The site on this Fusobacterium GNAT family acetyltransferase posed a mixed chemical problem. Acidic loops lay beside hydrophobic side chains and exposed backbone, so a nanobody had to cover nonpolar surface without stranding charges or hydrogen-bonding groups. All structures and outcomes here were computed rather than measured, with changes in binding judged by how a structure prediction model scored each variant's interface.

Target: MDIKLRKMEERDIPTIYQYIHKKYVKKYYEKEEEKQWQAHRNWYCFVLNSNSYFFYIIEREQEFIGTVRYELEEEKAIVSIYIREEYRNQGYAKLALLESISCLLKEVEVEGIFAHILQENECSQQVFLHCGFQKYKKEVYWKEIKVREDRNG

Starting nanobody: QVQLQESGGGLVQAGGSLRLSCTTSGFTSSIYTLSWFRQAPGEEREFVGAIRTRSGRTYYADSVKGRFTISRDNAKNTFYLQMNSLKTEDTAVYYCAAARYAFRNPGSLSSYTYWGQGTQVTVSS

Computed backbone of the complex, before any changes:
Amino acid sequence: MDIKLRKMEERDIPTIYQYIHKKYVKKYYEKEEEKQWQAHRNWYCFVLNSNSYFFYIIEREQEFIGTVRYELEEEKAIVSIYIREEYRNQGYAKLALLESISCLLKEVEVEGIFAHILQENECSQQVFLHCGFQKYKKEVYWKEIKVREDRNG
Amino acid sequence: QVQLQESGGGLVQAGGSLRLSCTTSGFTSSIYTLSWFRQAPGEEREFVGAIRTRSGRTYYADSVKGRFTISRDNAKNTFYLQMNSLKTEDTAVYYCAAARYAFRNPGSLSSYTYWGQGTQVTVSS
């Protein structure tokens, strides 16, 4: 039933690293692990200070279950979604995607949203189709956003 | 990159009029919102108004509605702030700004990537 989206914060960076970037820790690889952690942290800190990105944390009862990221490109946005394995195929991706679109459109006007989905990822393709995306071309899905006239002035 | 340069500031009597210009250069086709802000000494920058480059829709702070008008001349890569019925409280440095996206809140400073250097407007009583 309930998920909550909130904007990503710096405190989320280690959690994202844990789930999205697996660590293989061996004594001989400690310096390489530190470089990977620093590159990860530097990238997400850059994103947090950029107005070209919107990152949402998907929570269920305050538990991290995934992320939705939007990268702005002119009048379009590119979406990426991650759901933890144990929460997949339970409808959370669809709910998070629809809610994140609503959150995004409260912040910025876009003409549409692109998703890059691998050909072999049939589950993700179905989620996006059920969220009103259409196949645009190989491995690219598109959702057109009807733009309402701004009334605030 | 995008560069902005204000001009047209000066001294004017209360009740008078003044037109500010902001000339844009660089990758201006990637700009979706142009705006004016102002800052009085010791104050924070305050939103004045904005224009969407694609639709031409304008936005104004309540304090200037009906008195100030924003317009564009695309052939000259210039947009304007026409200020009428000026009051002493309009005294400030006026800045033009440009945003790469059509953010819903044109009054938020964080919406704008590029800023001009400012031009002084002084309204005497």

Numbering is sequential along each chain rather than by an antibody scheme. Every change was made in the binder, and "the parent" means the best design at that point.

## Mutant 1: Y101N, F103R

In CDR3, Y101 hydrogen-bonded to target S52 and lay against L72, while F103 contacted target N51, F54, L72 and V108. Replacing both was predicted to be strongly deleterious. No reliable pose emerged, probably because polar side chains were poor substitutes for rings on a largely hydrophobic patch.

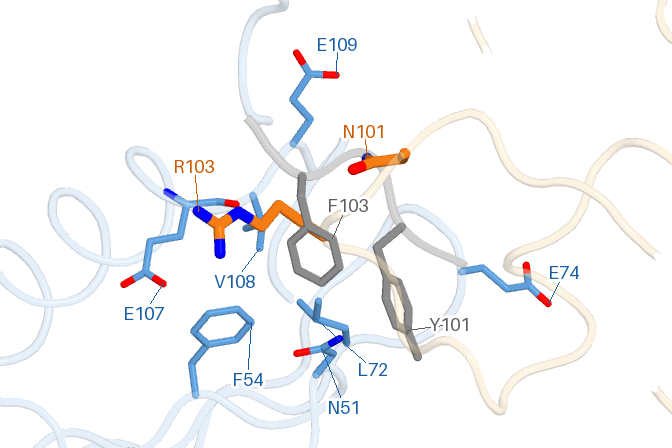
Y101N and F103R near target N51, F54, L72 and V108, with old side chains gray, new ones orange and target residues blue. These views use one predicted model apiece and draw its polar contacts as dashes; the text follows the consensus of the predictions, so the two can differ.

## Mutant 2: R57N

R57 in CDR2 rested against target D150 and R151 and hydrogen-bonded to the D150 backbone. Asparagine was superior by the score, and this mutant became the parent. N57 only grazed D150, so the contacts did not readily explain the gain, though removing a positive charge near target R151 may have helped.

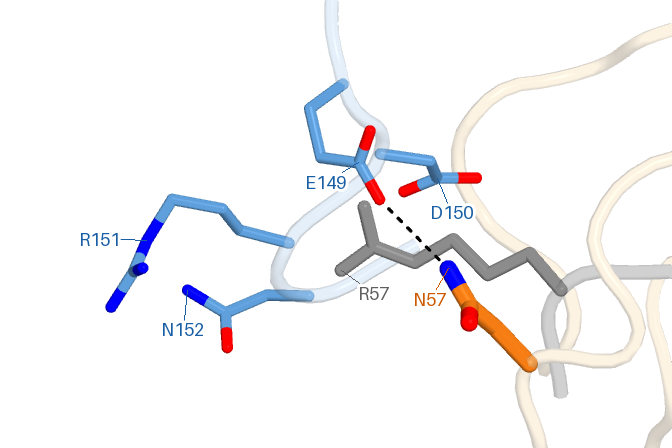
R57N beside target D150 and R151.

## Mutant 3: Y101W, Y112F

Of these CDR3 tyrosines, Y101 touched target S52 and L72, and Y112 brushed target N51. The mutant was far inferior by the score and could not be placed with confidence. Tryptophan's bulk or the loss of either hydroxyl could have been responsible; keeping both positions aromatic was not enough.

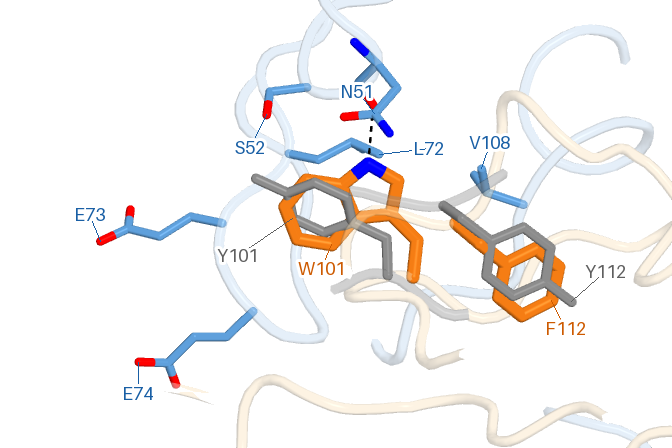
Y101W and Y112F with target N51, S52 and L72.

## Mutant 4: Y101G

This change removed just the side chain that met target S52 and L72. It was predicted to be highly deleterious, leaving no dependable pose. The tyrosine's ring and hydrogen bond probably anchored CDR3, although glycine may also have loosened the loop.

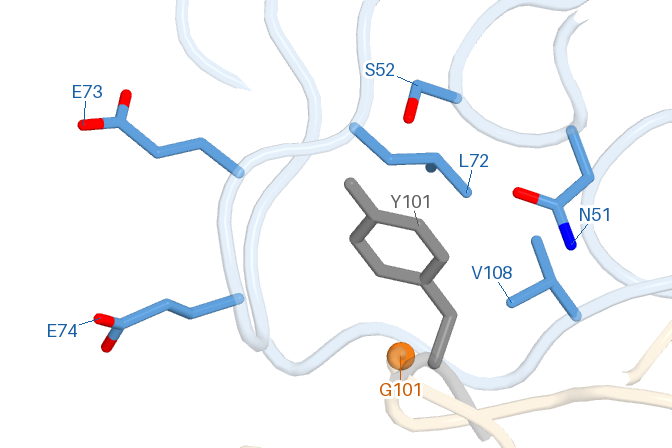
Y101G laid onto the parent's pose, near target S52 and L72.

## Mutant 5: N105V

N105 in CDR3 had no consistent contact with the target. Valine proved inferior by the score. The nanobody adopted a different pose, with V105 against target H21, A39, H40 and W43, suggesting that the added hydrophobic group favored a competing surface.

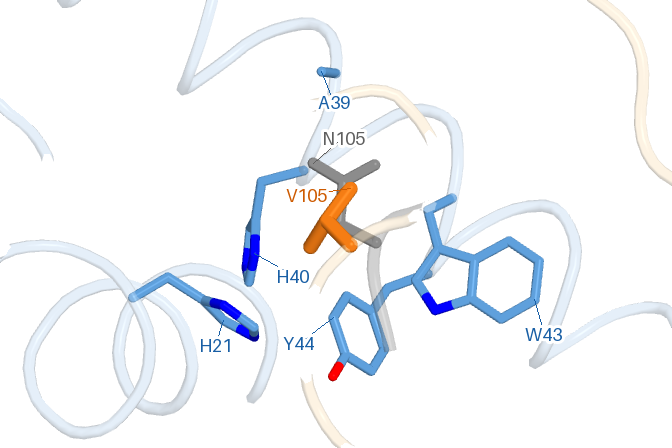
N105V near target H21, A39, H40 and W43, with the parent laid onto the mutant's pose.

## Mutant 6: Y59F, R104N

Y59 in CDR2 lightly touched target D150. R104 in CDR3 stretched along target residues 105 to 109, hydrogen-bonding to the backbones of L105 and E107. Together the changes were predicted to be strongly deleterious, and the pose became uncertain. Losing arginine's reach seemed the likelier cause, but the pair did not isolate it.

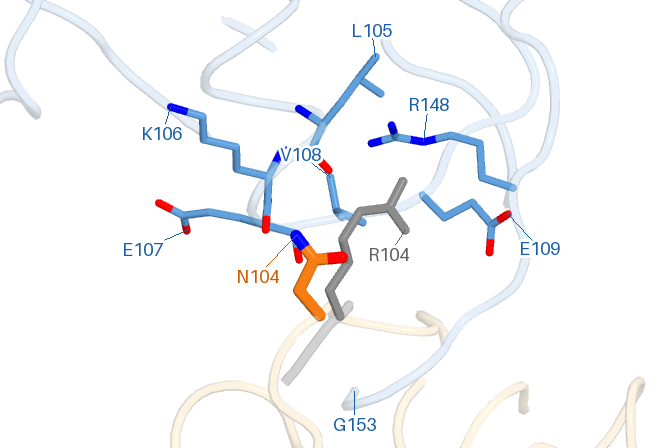
R104N laid onto the parent's pose, alongside target L105 through E109.

## Mutant 7: N57R, Y112S

N57 made marginal contact with target D150, as did Y112 with target N51. By the score this mutant was far inferior, and it had no trustworthy pose. It differed from the starting design only by Y112S, which suggested that the tyrosine mattered, perhaps by supporting the shape of CDR3.

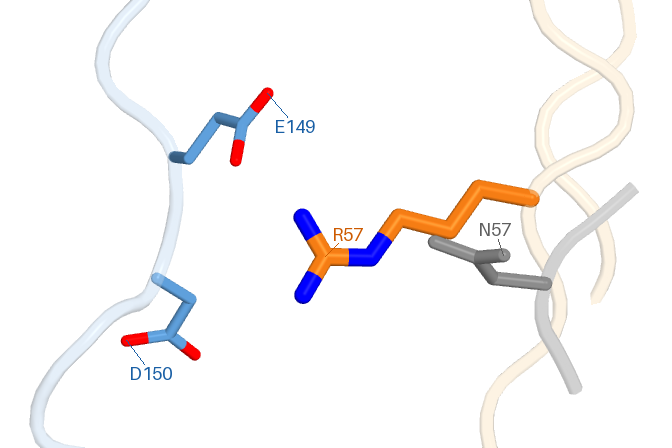
N57R near target E149 and D150.

## Mutant 8: R100A

R100 in CDR3 only skimmed target S52. Alanine was predicted to be very deleterious, with no convincing placement on the target. So slight a contact could not explain this, and the arginine may instead have helped organize the loop.

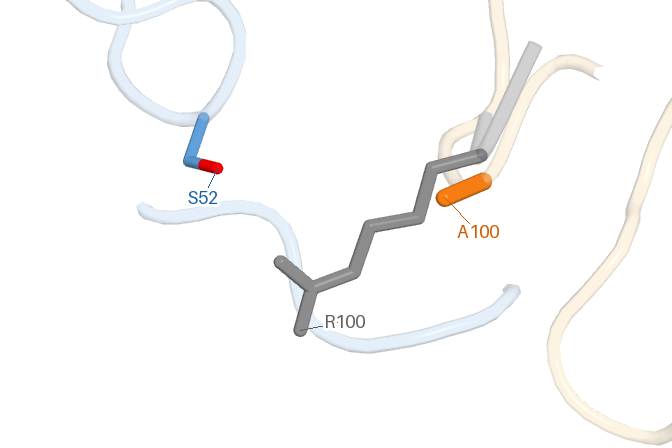
R100A beside target S52.

## Mutant 9: Y32R, Y59S

Y32 in CDR1 lay against target E75 and hydrogen-bonded to it, while Y59 just reached target D150. The combination was superior by the score, and both changes were carried forward. R32 formed a salt bridge with E75, and S59 had no persistent target contact. Charge pairing was a plausible reason, though neither change was tested alone.

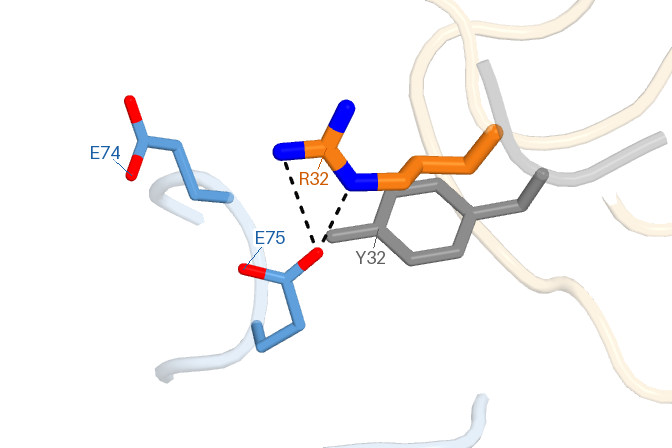
Y32R with target E74 and E75.

## Mutant 10: S111G

S111 in CDR3 hydrogen-bonded through its backbone to target N51. The prediction for glycine was deleterious. That bond survived, so the contacts offered no explanation, although extra loop flexibility could have carried a cost.

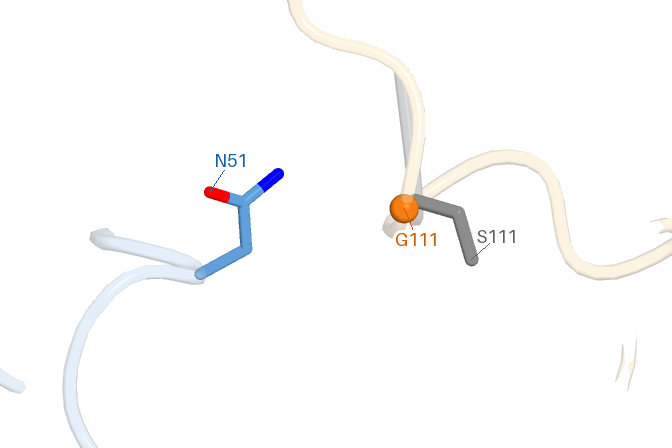
S111G next to target N51.

## Mutant 11: T113K

T113 in CDR3 had a glancing contact with target N51. Lysine came out far inferior by the score. K113 found no stable partner, and binder F103 lost contact with target L72, so the change may have shifted the loop on the hydrophobic patch.

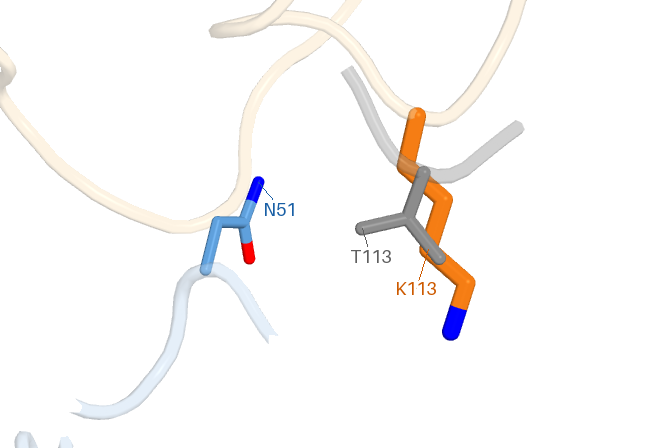
T113K near target N51.

## Mutant 12: A102R

A102 in CDR3 sat against target E109, their backbones joined by a hydrogen bond. Arginine was predicted to be strongly beneficial and was kept in the parent. R102 preserved those contacts and added salt bridges to target E75 and E109. The backbone bond apparently held this position where a long cationic side chain could reach both carboxylates.

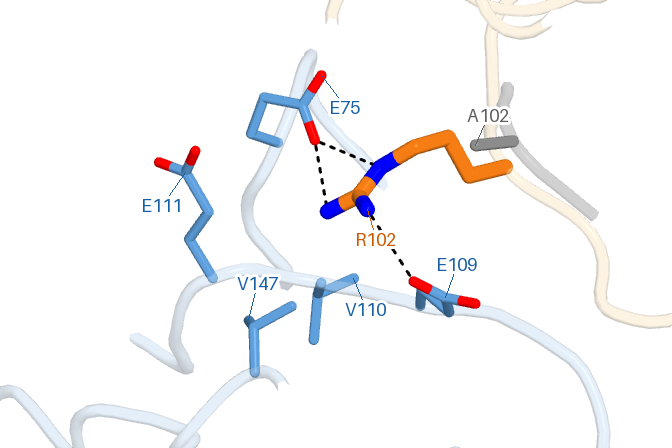
A102R with target E75, E109, V110 and E111.

## Mutant 13: F103Y

F103 nestled among target N51, F54, L72 and V108. Adding a hydroxyl made the design inferior by the score. Y103 hydrogen-bonded to the N51 backbone and still touched F54, but lost L72 and V108. The new bond probably did not repay the lost hydrophobic packing.

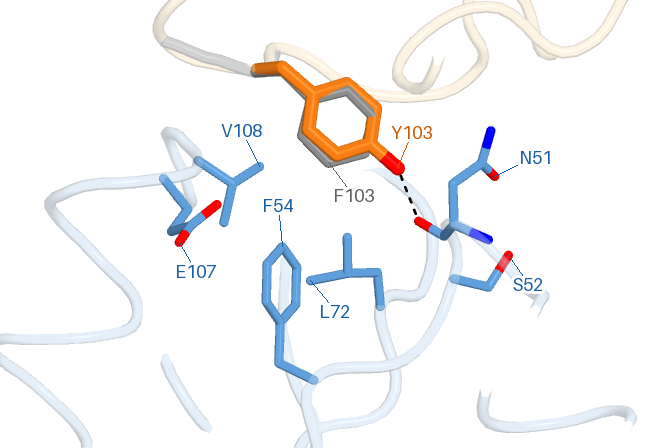
F103Y near target N51, F54, L72 and V108.

## Mutant 14: R32K, F103H

R32 paired with target E75, and F103 covered the hydrophobic patch. This double change was predicted to be strongly deleterious. K32 kept the salt bridge, whereas H103, like tyrosine, bonded to the target N51 backbone and gave up L72 and V108.

Elsewhere, binder Y112 gained a backbone hydrogen bond to target N51, but binder Y101, R104 and S111 lost their polar links to target S52, E109 and N51, respectively. A more polar ring may have unseated CDR3, though a cost from lysine could not be excluded.

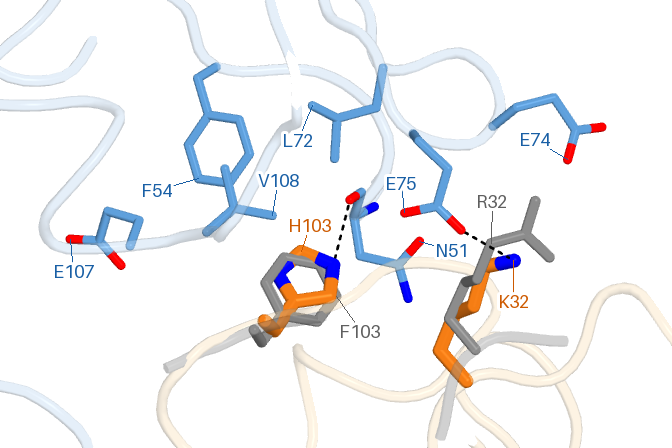
R32K and F103H with target N51, F54, L72, E75 and V108.

## Mutant 15: R104I, S110Q

R104 ran along target K106 through E109, with hydrogen bonds to the L105 and E107 backbones and a salt bridge to E109. The backbone of S110 in CDR3 bonded to target N51. The mutant was inferior by the score. Q110 retained its bond, and I104 kept the packing and the E107 bond but lost the L105 bond and salt bridge. Those losses were a likely, though unisolated, cause.

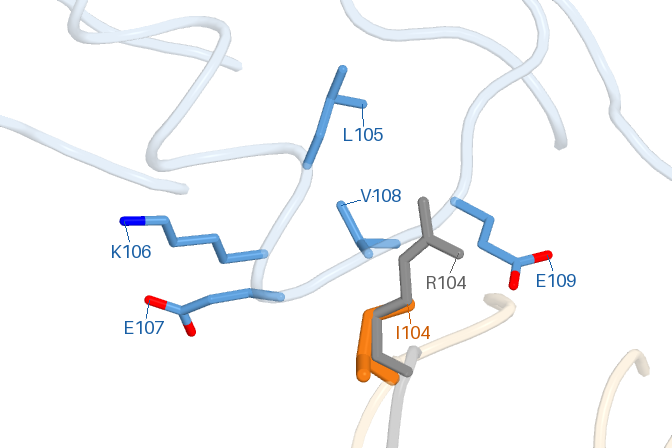
R104I alongside target L105 through E109.

## Mutant 16: R32E, R102K

Both arginines formed salt bridges with target E75, and R102 also paired with target E109. Changing them was predicted to be deleterious. E32 put a negative charge near E75, while K102 kept its E109 contacts but no longer bridged to E75. Repulsion and lost charge pairing could each have contributed.

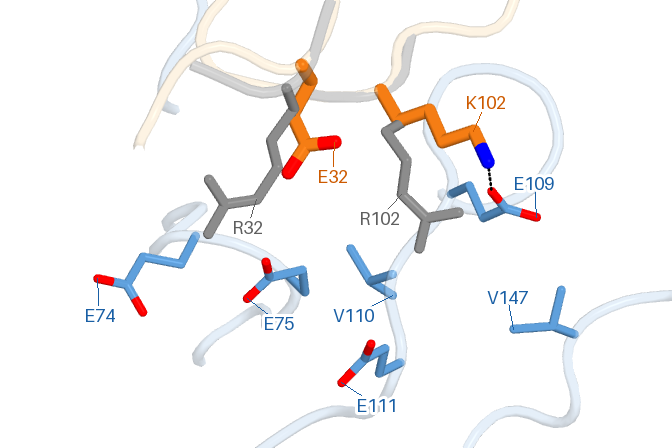
R32E and R102K near target E74, E75 and E109.

## Mutant 17: R104H

R104 followed the target segment from L105 to E109, pairing with the latter's carboxylate. Histidine was far inferior by the score. It retained the packing and both hydrogen bonds but lacked the salt bridge, as expected of a shorter, mostly neutral side chain. That loss probably mattered, but did not explain why the drop exceeded that of the isoleucine-containing mutant.

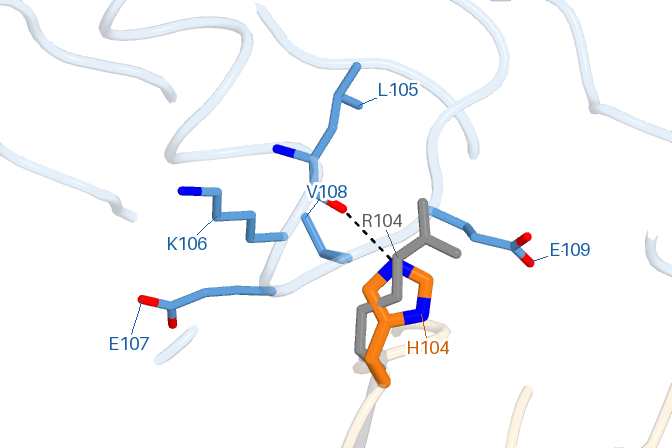
R104H beside target L105 through E109.

## Mutant 18: Y101S, F103N

Y101 met target S52 and L72, and F103 met target N51, F54, L72 and V108. The two replacements were predicted to be highly deleterious, and no credible pose remained. Small polar side chains presumably could not cover the patch as the rings had.

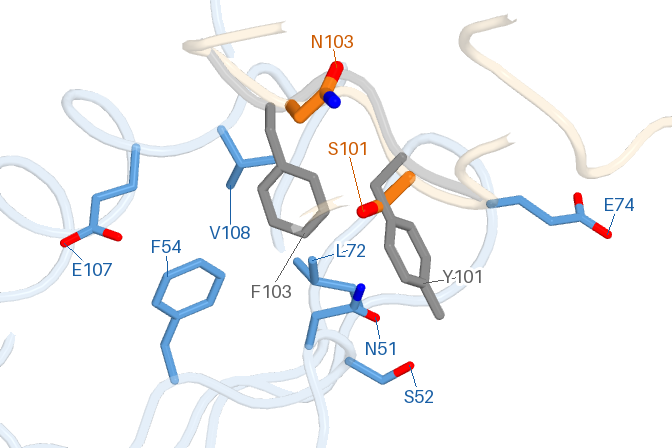
Y101S and F103N laid onto the parent's pose, near target S52, F54, L72 and V108.

## The best design and what the predictions favored

Mutant 12 ranked highest overall. It carried Y32R, R57N, Y59S and A102R, was far superior to the start by the score, and had a confidently predicted interface.

Final nanobody: QVQLQESGGGLVQAGGSLRLSCTTSGFTSSIRTLSWFRQAPGEEREFVGAIRTRSGNTSYADSVKGRFTISRDNAKNTFYLQMNSLKTEDTAVYYCAAARYRFRNPGSLSSYTYWGQGTQVTVSS

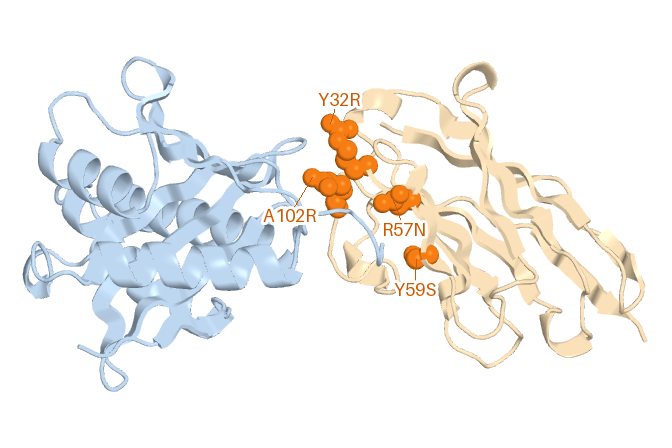
The final complex, with the target pale blue, the binder pale orange and side chains differing from the start as orange spheres.

The predictions favored an interface carried by binder positions 101 to 104, alternating aromatic and cationic side chains. Tyrosine suited 101, where it hydrogen-bonded to target S52 and covered L72, while phenylalanine suited 103, against target F54, L72 and V108. Arginines at 102 and 104 combined backbone pairing with salt bridges, and together with R32 in CDR1 they engaged target E75 and E109. The backbones of binder S110 and S111 held target N51.

The predictions disfavored polar groups at 103, shorter neutral residues at 104, a hydrophobic valine at 105 and, in a paired change, an acid facing target E75. They also favored leaving binder R100, S111, Y112 and T113 alone, since side chains that hardly touched the target may still have kept CDR3 in shape.